Scientist: An isoleucine on one strand of our target, a Rieske domain-containing protein from Alphaproteobacteria, meets both chains of an antibody Fv.

The target sequence is: MSESWHKLIAQDEFPETGKLAAIVAGWYVLVAKTDDGFHAVNDRCTHQAALLSGGRIRRGAVMCPLHGARFEMATGRCIGGAYKDLRTFDLRVEDGQIEVCVPDEPPGMEEVPVES

The starting heavy chain (HC) and light chain (LC), each numbered sequentially, are: VH: EVQLLESGGGLVQPGGSLRLSCAASGFTSNYTYMSWVRQAPGKGLEWVSSIYLVFDDTYYADSVKGRFTISRDNSKNTLYLQMNSLRAEDTAVYYCARLPVIIIFGLDDTDVWGQGTTVTVSS VL: QAVLTQPASLSASPGASASLTCTLRSGFSAGGYLIYWYQQKPGSPPQYLLRYTFFGGKQQGSGVPSRFSGSKDASANAGILLISGLQSEDEADYYCMIQDGDDGVFGGGTKLTVL

Computed backbone of the complex, before any changes:
Amino acid sequence: MSESWHKLIAQDEFPETGKLAAIVAGWYVLVAKTDDGFHAVNDRCTHQAALLSGGRIRRGAVMCPLHGARFEMATGRCIGGAYKDLRTFDLRVEDGQIEVCVPDEPPGMEEVPVES
Amino acid sequence: EVQLLESGGGLVQPGGSLRLSCAASGFTSNYTYMSWVRQAPGKGLEWVSSIYLVFDDTYYADSVKGRFTISRDNSKNTLYLQMNSLRAEDTAVYYCARLPVIIIFGLDDTDVWGQGTTVTVSS
Amino acid sequence: QAVLTQPASLSASPGASASLTCTLRSGFSAGGYLIYWYQQKPGSPPQYLLRYTFFGGKQQGSGVPSRFSGSKDASANAGILLISGLQSEDEADYYCMIQDGDDGVFGGGTKLTVL
Repeated sequence: MSESWHKLIAQDEFPETGKLAAIVAGWYVLVAKTDDGFHAVNDRCTHQAALLSGGRIRRGAVMCPLHGARFEMATGRCIGGAYKDLRTFDLRVEDGQIEVCVPDEPPGMEEVPVES
Repeated sequence: EVQLLESGGGLVQPGGSLRLSCAASGFTSNYTYMSWVRQAPGKGLEWVSSIYLVFDDTYYADSVKGRFTISRDNSKNTLYLQMNSLRAEDTAVYYCARLPVIIIFGLDDTDVWGQGTTVTVSS
Repeated sequence: QAVLTQPASLSASPGASASLTCTLRSGFSAGGYLIYWYQQKPGSPPQYLLRYTFFGGKQQGSGVPSRFSGSKDASANAGILLISGLQSEDEADYYCMIQDGDDGVFGGGTKLTVL
């Protein structure tokens, strides 16, 4: 599967909230800063497709704001196993810039959230 | 409110050069894509070029690669399109626009268009 | 290279509905692309209406009436701008656009006449 890196934001301008939501070449991405670095996941809860970016990030996990499902940012793993794991994206910091790698193909149905 | 104003259009002979400017106001962030989009008389919209402002990453339509250069002057909040080796087919109204290539929620993510500037390439 | 095809013109009566199609070239599945729609009136720049994917991921432009909506025809590989309750001020040119990677791609536009 072909993928491309996209420059997103300077590391030192990352939001103080510790999270950033973006659409990157059609992909819905949630980036979080945790104790072990920056991580990127598909901004879509695997329960009912809600945006995860409205949720809180605690101890390296995001909690879906709709029904409280929790997911590890580093791995996408659903804590407790009730729902599918999140799709993750590769992330790197190059020359102080956060870059995210997303597929060249558009997302499928399972990767697109409901935005309202 | 973000506002965009293009200038620098005019009449030019084939093979000539012209530099378009887009004065931007109301921007709160450089984390946005700015684009040039053109419209030939009586025709549809054609994307020409984009730049991701903060990193100066540039992109071009095949029809203009090697002839046009998009750039910006962050100190003046101004976007430029340098057009070289102009052809009759480049005759159009040129719009400066913020198009949604990367959207960072909570930053400058509204779609905004200028009023356009007219370029005529004619002998 | 992605290509978007729109019919050149469409006519509809006031109060009726119009379905404006935007067909993505064979070899490219429209399903996951964010499809952006713009309205352009004579002498004016284009104005953003809404964006939409077949799978969700929709957003209405600020101040755009709810009678403008996104729809789809998956068998035709086409996005649809649906305008219900047509008003005389809806007479305009309509363009679809997608991002194909970092490149913008516009359709050829549809001139909507409200008679």

Colleague: That is target I23, touched by HC I103, HC F105 and LC L34. All structures and outcomes here are computed, not measured. Each design is compared with the incumbent, the best so far.

Scientist: Is D to E at HC position 109, with F to E at LC position 55, expected to keep, gain or lose binding?

Colleague: Likely to gain binding, so this becomes the incumbent. In CDR-L2, LC F55 gives up target G108, M109 and V112, and neighboring LC F54 takes over, so a ring still covers that greasy patch. HC position 109 has no steady contact either way, and HC Y31 loses a hydrogen bond to target A10. Neither replacement can be credited alone.

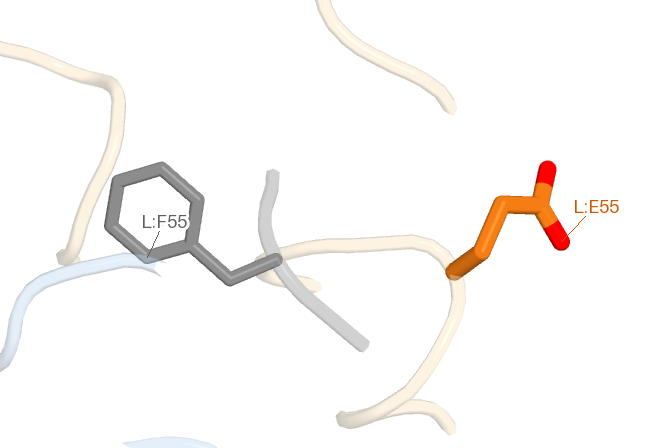
F to E at LC position 55, old side chain gray and new orange, with no target residue (blue in close-ups) near enough to draw. In every panel, a dashed line is a polar contact in that particular model; the text follows the consensus of the predictions, so the two can differ.

Scientist: I'm worried S to F at LC position 29, with G to R at LC position 31, might wreck binding. Should I be?

Colleague: Yes, binding is predicted to worsen greatly. In CDR-L1, S29 only grazes target P106, and G31 has no steady contact. Larger side chains may crowd the loop, but no reliable pose emerges to check.

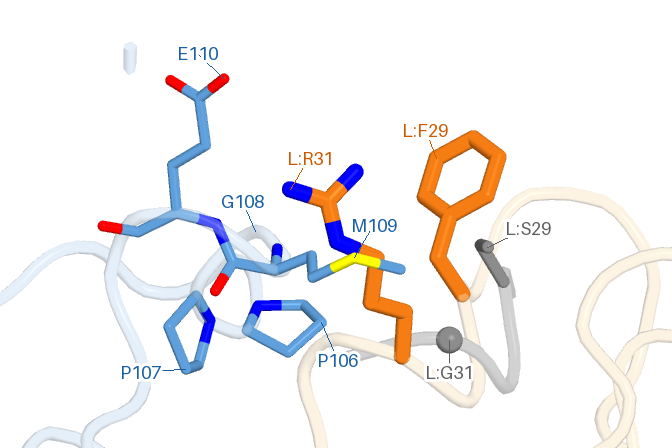
S to F at LC position 29 and G to R at 31, near target P106 through E110.

Scientist: Does G to R at LC position 31, with G to V at LC position 32, impair binding?

Colleague: Yes, predicted binding is severely impaired. LC G32 brushes target P106 and P107; the variant cannot be confidently placed. Losing two glycines may restrict the loop's shape.

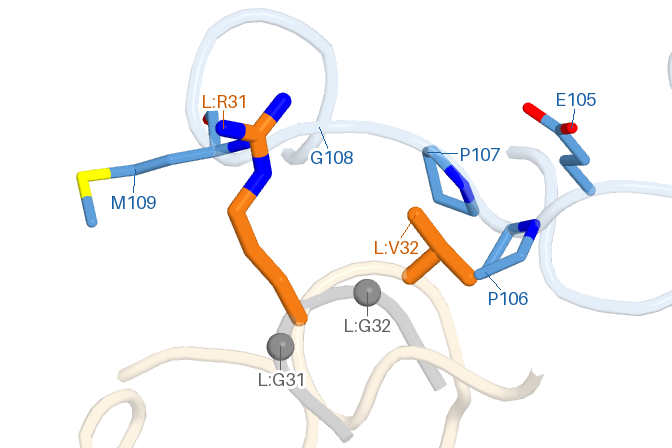
G to R at LC position 31 and G to V at 32, near target E105 through M109.

Scientist: Rank G to S at LC position 56 against the incumbent: which binds more strongly?

Colleague: The incumbent, by a wide predicted margin. LC G56 forms a backbone hydrogen bond with target E115, which serine loses. The pose shifts, and HC Y31 leaves target I9 and E13 for K7. Perhaps that bond needs glycine's backbone freedom.

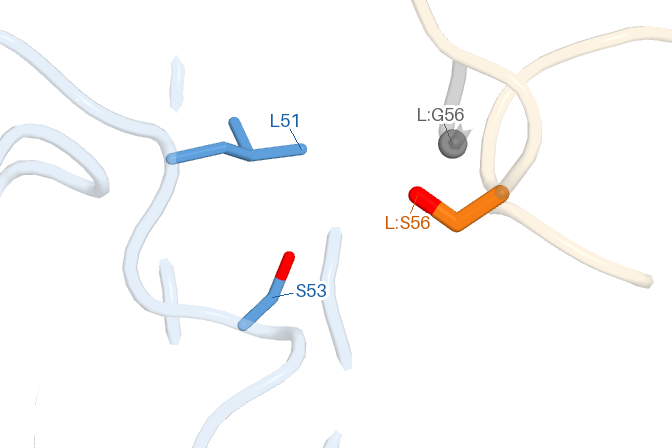
G to S at LC position 56, near target L51 and S53.

Scientist: Is Y to R at HC position 31 worth pursuing?

Colleague: No, it is expected to bind far worse. This CDR-H1 tyrosine rests against target I9 and E13 and hydrogen-bonds to E13. Arginine could in principle pair with glutamate, yet gives no dependable pose, suggesting the ring matters.

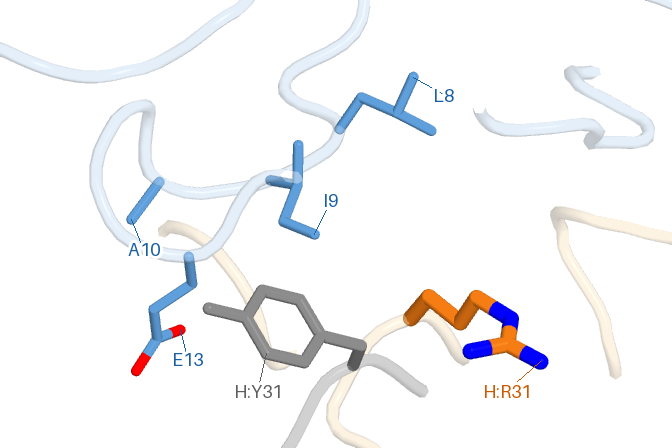
Y to R at HC position 31, near target L8, I9, A10 and E13.

Scientist: Does the antibody bind better with Y to R at HC position 31 plus F to S at LC position 54?

Colleague: No, far worse in the prediction, with no trustworthy pose. One lost ring covers target I9 and E13, the other G108, M109 and V112. Serine seems too small and polar, though the arginine is already damaging alone.

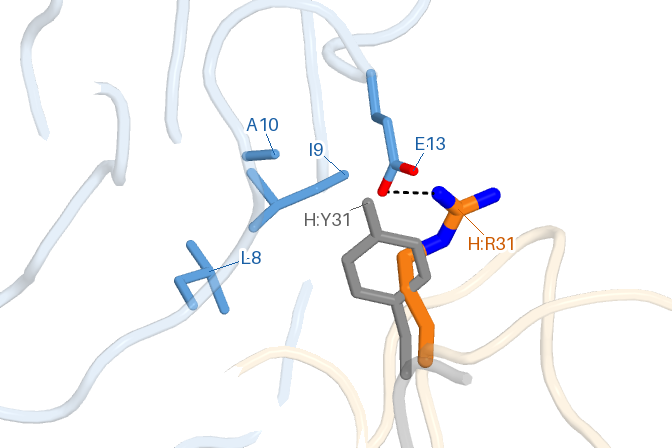
Y to R at HC position 31, beside target L8, I9, A10 and E13.

Scientist: Should G to R at LC position 101 keep, gain or lose binding?

Colleague: It is expected to lose a great deal. This CDR-L3 glycine has no lasting target contact and the variant's placement is uncertain, so contacts don't explain it.

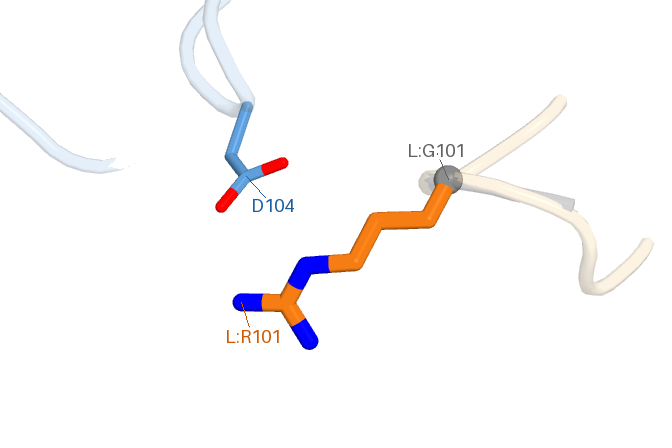
G to R at LC position 101, near target D104.

Scientist: Should I worry about I to E at HC position 102, with F to V at LC position 54?

Colleague: Yes, predicted binding falls sharply, without a settled pose. HC I102, in CDR-H3, lightly touches target H6, K7, L8 and I23. Glutamate may suit those partly greasy surroundings poorly, and valine may cover less of target M109 and V112. Their effects are inseparable here.

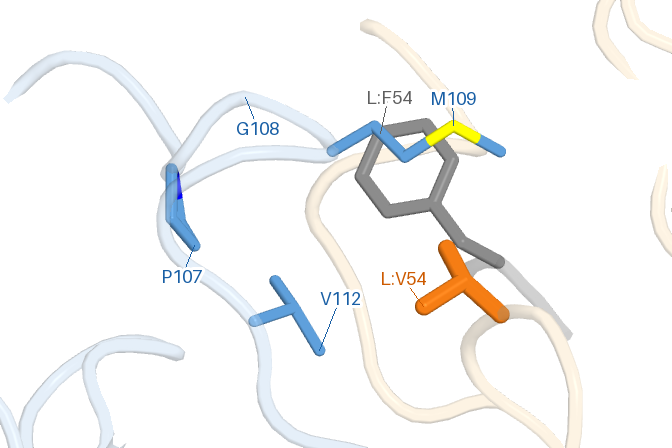
F to V at LC position 54, near target P107, G108, M109 and V112.

Scientist: Does D to E at LC position 102 impair binding?

Colleague: No, it greatly improves predicted binding and becomes the incumbent. Either CDR-L3 side chain only skims target H6, but HC I102 now settles against target L8 and V24. Glutamate keeps the charge and adds one carbon, so the benefit may be indirect; its own contacts don't explain it.

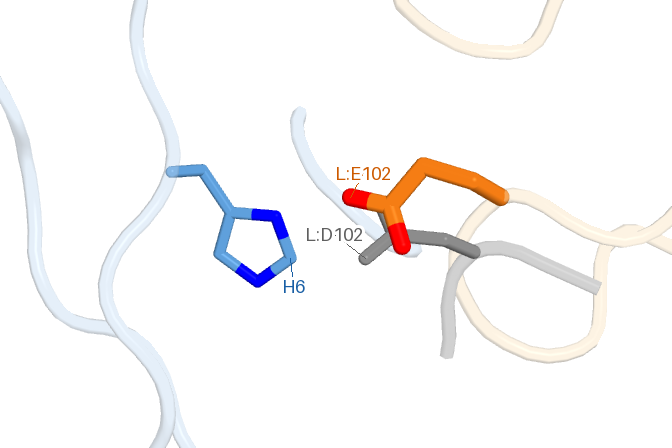
D to E at LC position 102, near target H6.

Scientist: On this background, which is stronger: G to R at LC position 31 with G to V at LC position 32, or the incumbent?

Colleague: The incumbent is predicted to be far stronger. LC G32 still grazes target P106 and P107, and the variant again lacks a reliable pose, possibly because the loop needs glycine.

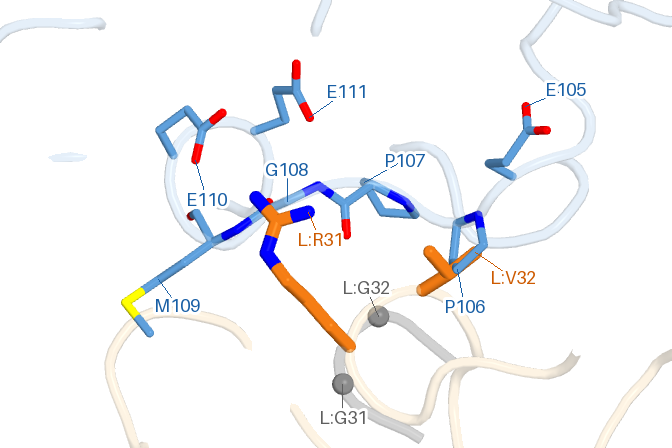
G to R at LC position 31 and G to V at 32, near target E105 through E111.

Scientist: Is N to D at HC position 30, with S to F at LC position 29, worth pursuing?

Colleague: No, modelled binding is far worse. Neither original residue holds a steady contact, nor does the aspartate. LC F29 reaches target G108 and M109, but HC F55, D57 and I102 lose packing against target I9, K7 and L8, respectively. The local gain may cost more across the interface, though either replacement could be responsible.

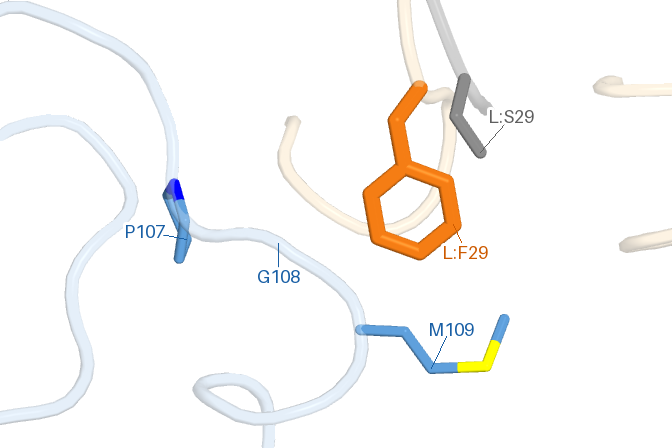
S to F at LC position 29, near target P107, G108 and M109.

Scientist: Is binding better with G to R at LC position 31 and D to H at LC position 100?

Colleague: No, it is computed to be much worse. Neither original residue steadily touches the target, and the new pose is uncertain. Every design containing LC R31 fares badly, but none isolates it.

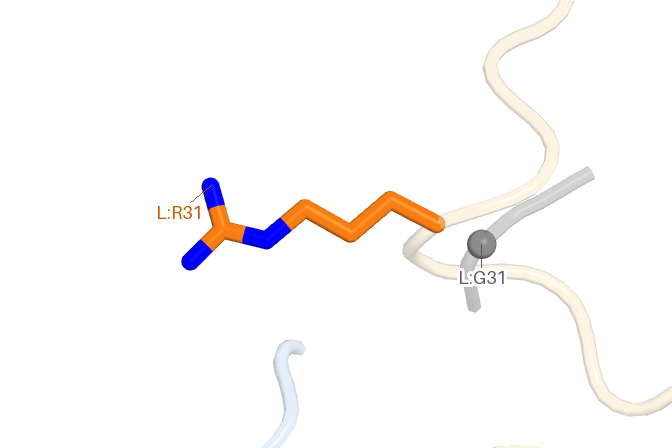
G to R at LC position 31, with no target residue near enough to draw.

Scientist: Would V to G at HC position 54, with L to T at HC position 99, keep, gain or lose binding?

Colleague: A large loss is expected, with no convincing pose. These CDR-H2 and CDR-H3 residues lack steady target contacts, so the interface offers no explanation. They may support their loops.

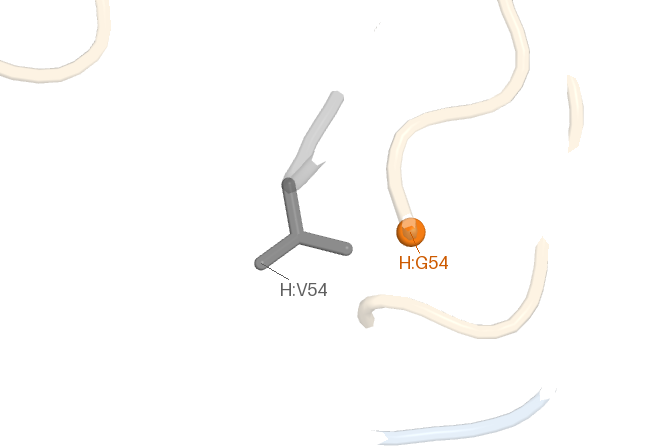
V to G at HC position 54, with no target residue near enough to draw.

Scientist: Might F to E at HC position 55, with R to I at LC position 51, wreck binding?

Colleague: Yes, predicted binding drops steeply, and the pose is unresolved. HC F55 lies against target K7, I9 and Q97, while framework residue LC R51 forms a salt bridge with target E115. Losing the ring, the positive charge or both could account for it.

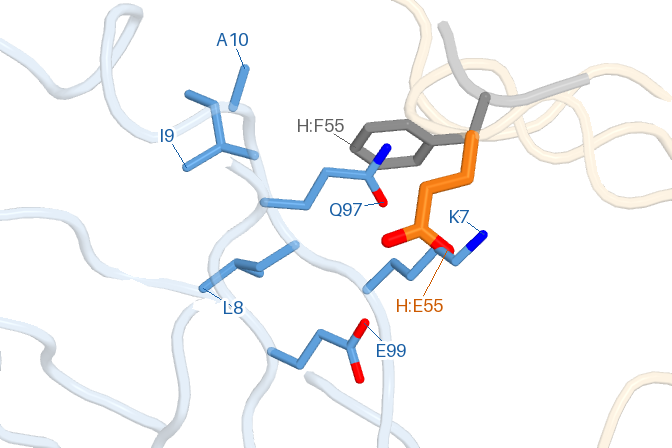
F to E at HC position 55, near target K7, I9, Q97 and E99.

Scientist: Does Y to R at HC position 31 impair the present incumbent?

Colleague: Yes, modelled binding is badly impaired. Arginine trades tyrosine's contacts with target I9 and E13 for packing against L8 and a hydrogen bond to its backbone. The pose shifts, breaking the salt bridge between LC R51 and target E115, so tyrosine may help position the whole antibody.

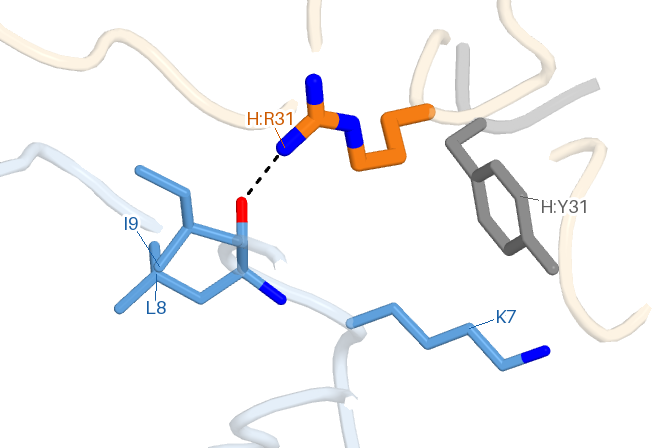
Y to R at HC position 31, near target K7, L8 and I9.

Scientist: Which design is best overall?

Colleague: The one carrying D to E at HC position 109, F to E at LC position 55 and D to E at LC position 102. It is predicted to bind far better than the start, with a confidently modelled interface.

Its sequences are: VH: EVQLLESGGGLVQPGGSLRLSCAASGFTSNYTYMSWVRQAPGKGLEWVSSIYLVFDDTYYADSVKGRFTISRDNSKNTLYLQMNSLRAEDTAVYYCARLPVIIIFGLDETDVWGQGTTVTVSS VL: QAVLTQPASLSASPGASASLTCTLRSGFSAGGYLIYWYQQKPGSPPQYLLRYTFEGGKQQGSGVPSRFSGSKDASANAGILLISGLQSEDEADYYCMIQDGEDGVFGGGTKLTVL

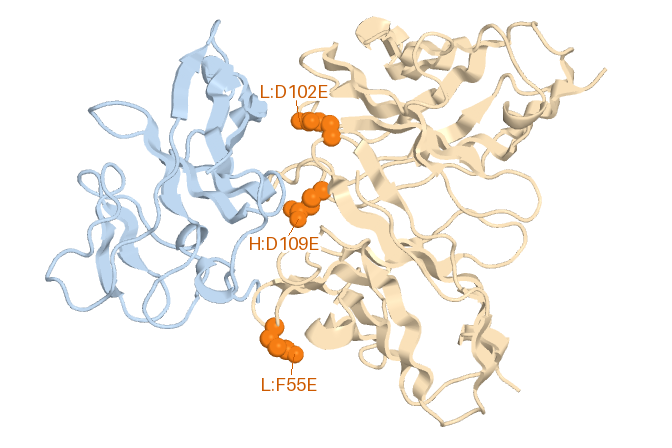
The final complex, target pale blue and binder pale orange, with side chains differing from the start as orange spheres.

Scientist: What does this target want from a binder?

Colleague: The predictions favor hydrophobic side chains at HC positions 102 to 105, covering target L8 and L20 through V24, with backbone hydrogen bonds to A21 and I23. They favor aromatics at HC Y31, Y52 and F55 along target K7 to E13, and at LC F54 over target G108, M109 and V112. Opposite charges pair HC D57 with target K7, and LC R51 with target E115. Several of these preferences rest on contacts alone; single replacements support tyrosine at HC position 31, glycine at LC positions 56 and 101, and glutamate at LC position 102.

The predictions disfavor arginine at HC position 31 or LC position 101 and serine at LC position 56. On paired evidence only, they also disfavor extra bulk in CDR-L1, smaller side chains at LC position 54, and acids at HC positions 55 and 102.